A minibinder for a DUF3990 domain-containing protein

Arginine and lysine are awkward things to recognize: their tips are charged, but their long stems are hydrocarbon. The site on this DUF3990 domain-containing protein from Eubacteriales is rich in both, interspersed with nonpolar and acidic residues, so a binder must reconcile charge with packing.

The target sequence is: MKNLYHGTIYLFDEINVSEGRGYKDFGKGFYATAIPAHAERIAIRNKHIAERKREHMIKTQHIKLNPIIAYRYNLIFNEQIDGLSVKVFDKADSEWLRFIVSNRKVKTSAHEFDIVIGPTADAETTAIINDYYDELEAQNYSEEICQKVISELKPENLPKQYFFRTEKAIKTLSFDTIKRQVIG

The starting binder, 63 residues in three helices, is: QLTDEERVDEAIDRFIDLFEALGEDSEEARREAWAVQKSQLARITSPPHRRKLRKEFADYFYG

All structures and effects described here come from computation, not from experiment.

The starting binder serves as the working design. The first mutation is R50→K, at a third-helix position with no steady target contact. The variant is probably an equally good binder. Lysine keeps the charge and makes no steady contact either, and it is not retained.

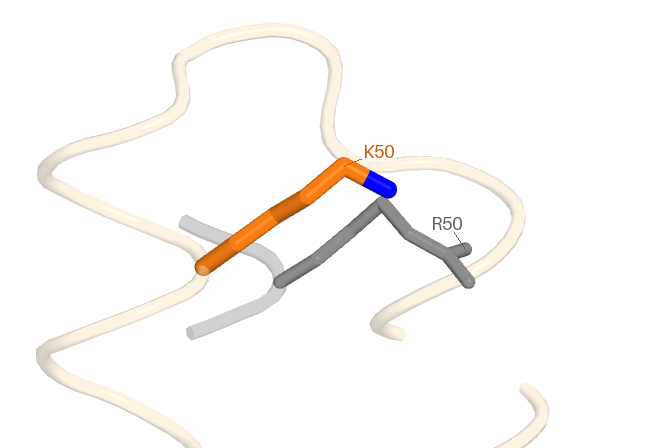
R50→K, with no target residue near enough to draw; close-ups show old side chains in gray, new ones in orange and target residues in blue. The close-ups each come from a single predicted structure, whose polar contacts are dashed; the discussion ignores those that don't recur across predictions.

The next design pairs E20→N with R30→L. In the first helix, E20 packs on the target's M57; in the second, R30 lies against the target's Y23, near the like charge of its R21. This binder is predicted to bind far more weakly than the working design. No reliable pose emerges, so neither mutation can be singled out, and both are dropped.

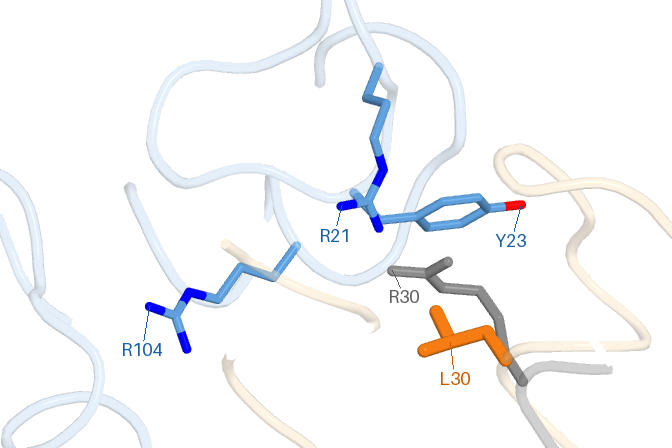
R30→L, with the target's R21, Y23 and R104.

Y60→A changes a third-helix tyrosine that packs on the target's I49 and K53 and hydrogen-bonds through the backbone to its R21. Predicted affinity falls steeply. The complex cannot be modelled with confidence, perhaps because a methyl group is too short to reach across this surface. Tyrosine stays.

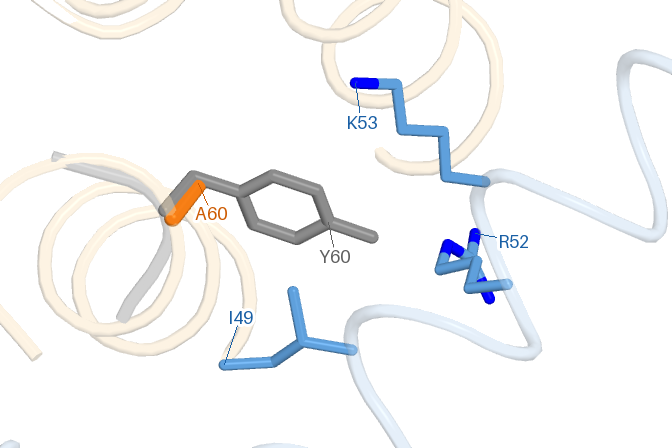
Y60→A, with the target's I49, R52 and K53.

A21→E and K55→I come together. A21, in the first helix, has no steady contact, while K55, in the third, rests on the target's A123. The pair is a predicted improvement for binding. E21 still has no steady partner and I55 only grazes the target's A123 and E124, but the binder's D59 gains a salt bridge to the target's R45. The gain may be indirect and cannot be assigned to either mutation. This becomes the working design.

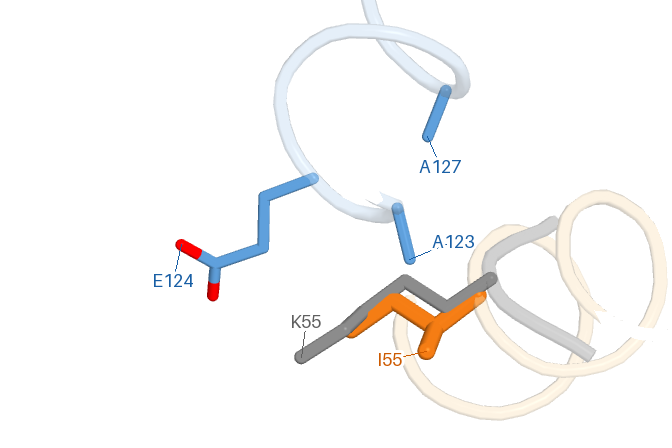
K55→I, with the target's A123, E124 and A127.

Another design combines D13→L, E24→D and F57→Y. First-helix D13 forms a salt bridge with the target's R52 and hydrogen-bonds to its H56. The loop residue E24 pairs with the target's R21 and K53, and third-helix F57 brushes its N130. Introducing all three is expected to lower binding greatly. L13 scarcely reaches H56, the shorter D24 packs on R21 without either salt bridge, and Y57 changes little. The lost charge pairs are a plausible cause, and the design is set aside.

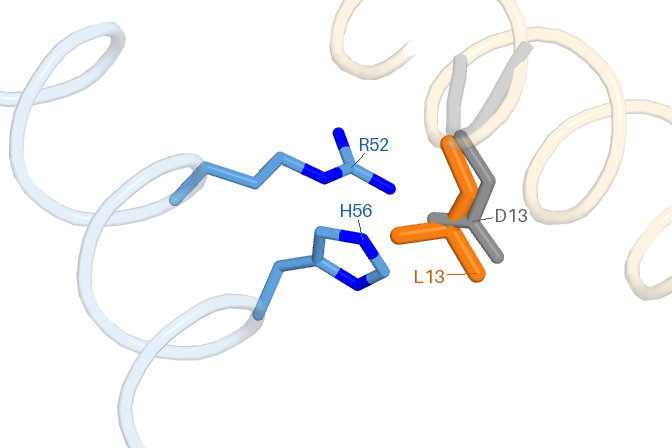
D13→L, with the target's R52 and H56.

Y60→R replaces the tyrosine, which now lies on the target's I49, R52 and K53. Modelled binding improves. Arginine packs on I49 and makes a backbone hydrogen bond to the target's R21, while the binder's R54 gains a hydrogen bond to the backbone of the target's A127. Taken with the alanine result, this suggests that length matters more here than an aromatic ring, though the contacts do not explain why a positive charge suits such basic surroundings. R60 is carried forward.

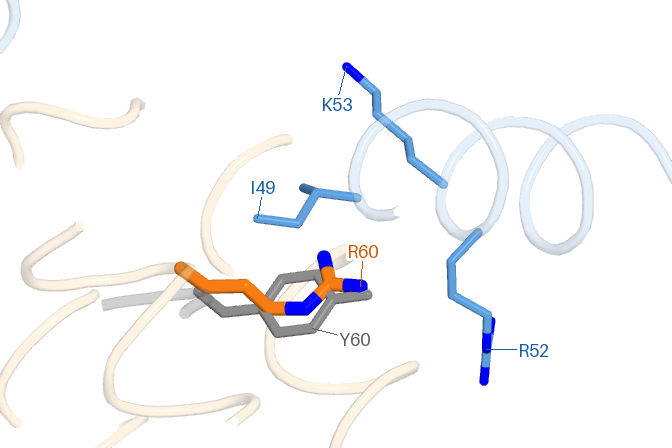
Y60→R, with the target's I49, R52 and K53.

D25→N alters a loop residue with a backbone hydrogen bond to the target's Y23. The variant is probably as good a binder as the working design. Asparagine keeps that bond and adds one to the backbone of the target's G22, so the charge appears dispensable. The working design is unchanged.

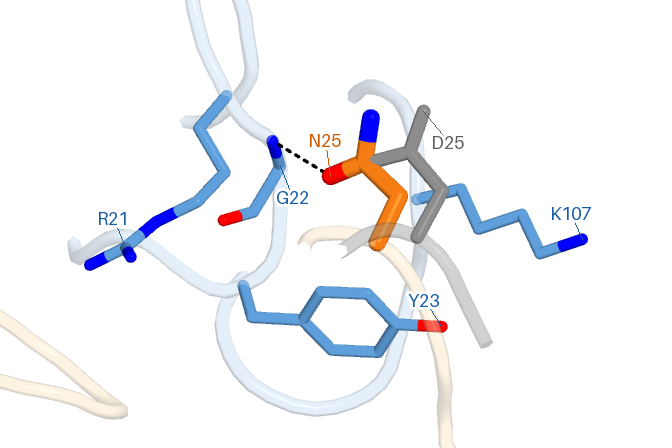
D25→N, with the target's R21, G22, Y23 and K107.

Q1→M, E20→L and E32→R are tested together. Terminal Q1 and second-helix E32 have no steady contacts, whereas E20 packs on the target's K53 and M57 and forms a salt bridge with K53. This binder is predicted to bind more weakly. L20 preserves the packing but cannot pair with the charge, and M1 and R32 remain without partners. The missing carboxylate is a likely cause, though not an isolated one. None is kept.

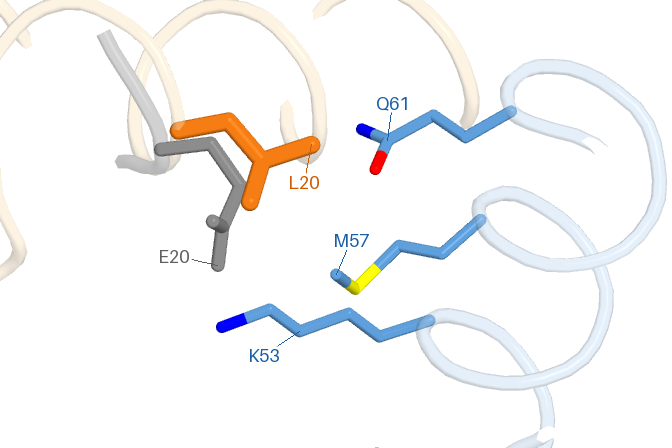
E20→L, with the target's K53, M57 and Q61.

The next mutations are D17→P, F19→M and I55→T. In the first helix, D17 hydrogen-bonds to and packs on the target's H56, and F19 skims its R21; I55 now packs on the target's A123 and E124. Computed affinity drops sharply. No dependable pose is found. Proline lacks the amide hydrogen that a helix needs, which makes it a suspect, but all three are discarded untested individually.

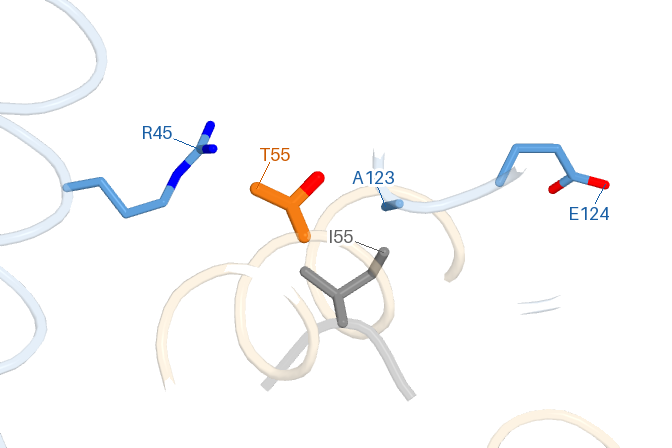
I55→T, with the target's R45, A123 and E124.

F19→M returns with A58→N, at a third-helix alanine that sits on the target's A123 and T126. The pair is a neutral change for predicted binding. M19 is as peripheral as F19, so it probably does not account for the preceding loss. N58 keeps the packing and hydrogen-bonds to T126, a gain perhaps offset as the binder's R54 loses its bond to the target's A127. Neither is adopted.

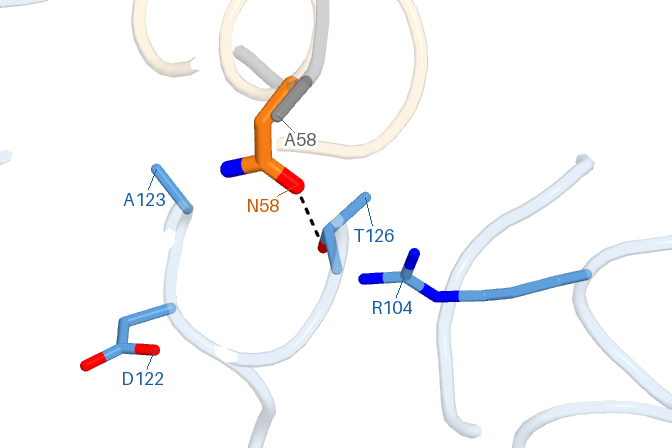
A58→N, with the target's R104, D122, A123 and T126.

D13→E, D59→N and F61→L follow. D13 engages the target's R52 and H56; in the third helix, D59 forms a salt bridge with the target's R45, and F61 lightly touches its R21 and Y23. Introducing them is expected to raise binding. E13 keeps the R52 salt bridge and H56 packing but not the hydrogen bond, N59 packs on R45 without a charge pair, and L61 gains a backbone hydrogen bond to R21. With several contacts lost, the cause of the gain is unclear. All three enter the working design.

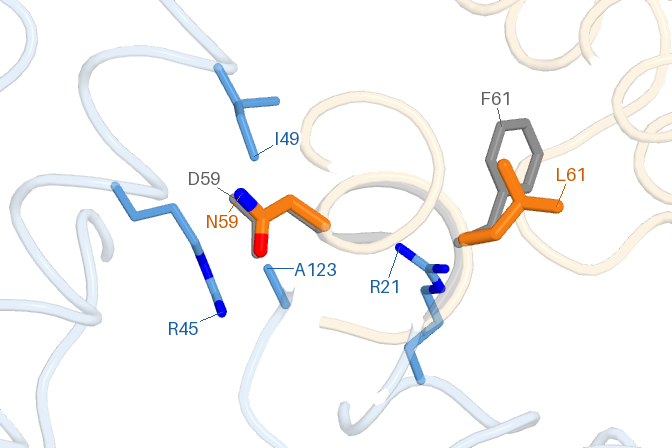
D59→N and F61→L, with the target's R21, R45, I49 and A123.

I16→E changes a first-helix isoleucine nestled among the target's R52, K53, H56 and M57. Modelled binding deteriorates. Glutamate packs only on R52 and K53, and the binder's E13 loses its salt bridge. Despite the positive charges nearby, this spot seems to call for a nonpolar group against their stems. Isoleucine stays.

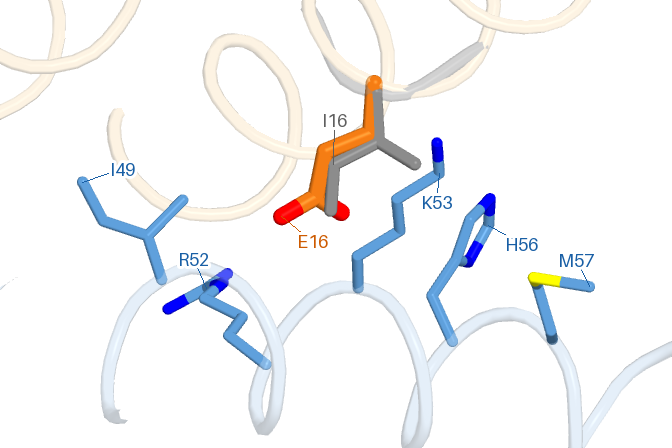
I16→E, with the target's I49, R52, K53, H56 and M57.

D9→N is paired with Y62→L. First-helix D9 now only grazes the target's R52, while third-helix Y62 packs on its R104 and T126. The variant is probably a much weaker binder. N9 remains marginal, but L62 shifts to the target's D122 and A123. Losing a flat ring against arginine is the likelier explanation, although the two are not tested apart. Both are dropped.

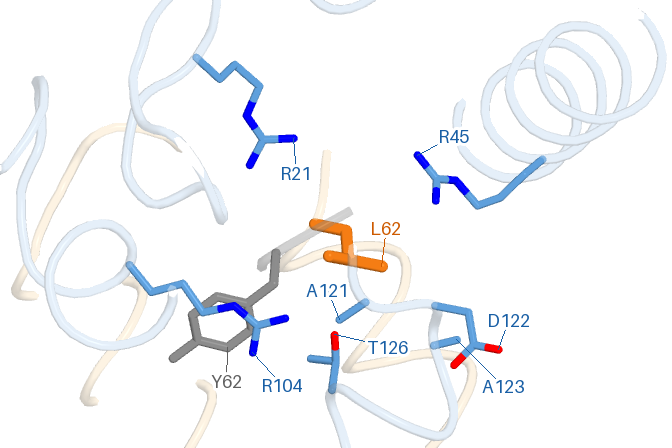
Y62→L, with the target's R21, R45, R104, A121, D122, A123 and T126.

D17→S, E27→W and I55→N make up another design. D17 bonds to the target's H56, second-helix E27 brushes its Y23, and I55 rests on its A123 and E124. This binder is predicted to bind far more weakly. W27 packs on the target's R104, K105 and Y133 and hydrogen-bonds to Y133, but S17 hardly reaches H56, N55 keeps only A123, and the binder's E20 loses K53. The new patch apparently fails to compensate for the loosened older ones, and the design is not kept.

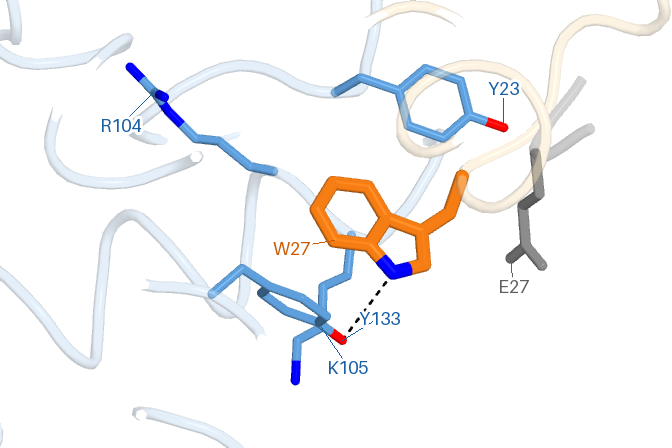
E27→W, with the old binder laid onto the new pose beside the target's Y23, R104, K105 and Y133.

I16→T again alters the isoleucine among the target's R52, K53, H56 and M57. Predicted affinity falls. Threonine holds only K53 and H56, and the binder's E13 again loses its salt bridge. It is branched like isoleucine but smaller and more polar, so this result, like that for glutamate, points to a need for nonpolar bulk. Isoleucine stays.

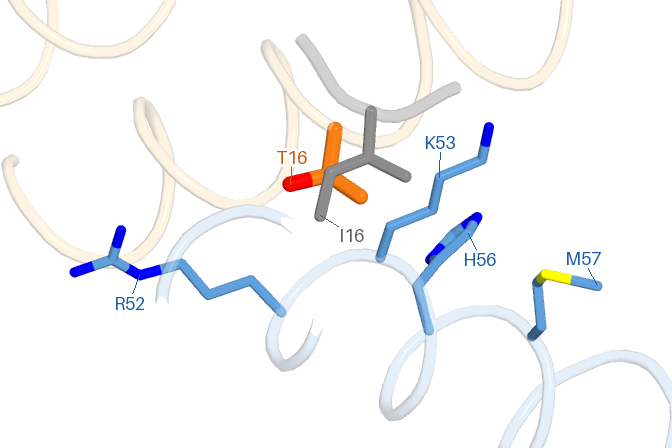
I16→T, with the target's R52, K53, H56 and M57.

The best design overall carries D13→E, A21→E, K55→I, D59→N, Y60→R and F61→L. It has a confidently modelled interface and is predicted to bind far better than the starting binder.

Its sequence is: QLTDEERVDEAIERFIDLFEELGEDSEEARREAWAVQKSQLARITSPPHRRKLRIEFANRLYG

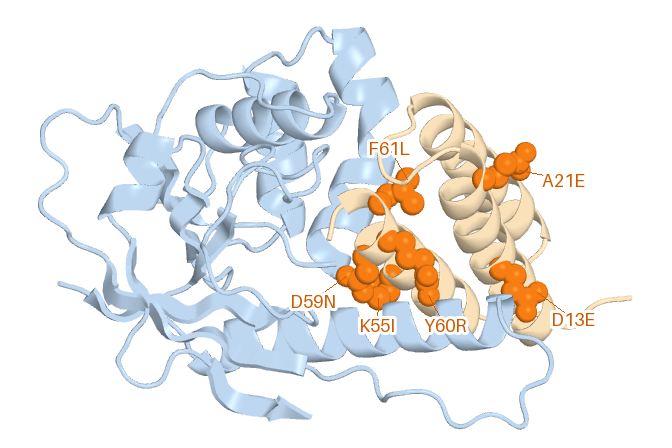
The final complex, with the target in pale blue, the binder in pale orange and side chains that differ from the start as orange spheres.

The predictions favor a first helix that meets both the stems and the tips of the target's basic residues. Binder position 16 wants nonpolar bulk against the target's R52, K53, H56 and M57, flanked by acids at 13, 17 and 20 that meet R52, H56 and K53 respectively. On the third helix, they favor a long side chain at 60, arginine over tyrosine, with isoleucine at 55 near the target's A123 and tyrosine at 62 against its R104 and T126. Support is firmest for 16 and 60, since the others change only in combination. The changes to avoid are alanine at 60, glutamate or threonine at 16 and, less certainly, proline in the first helix or loss of its interface acids.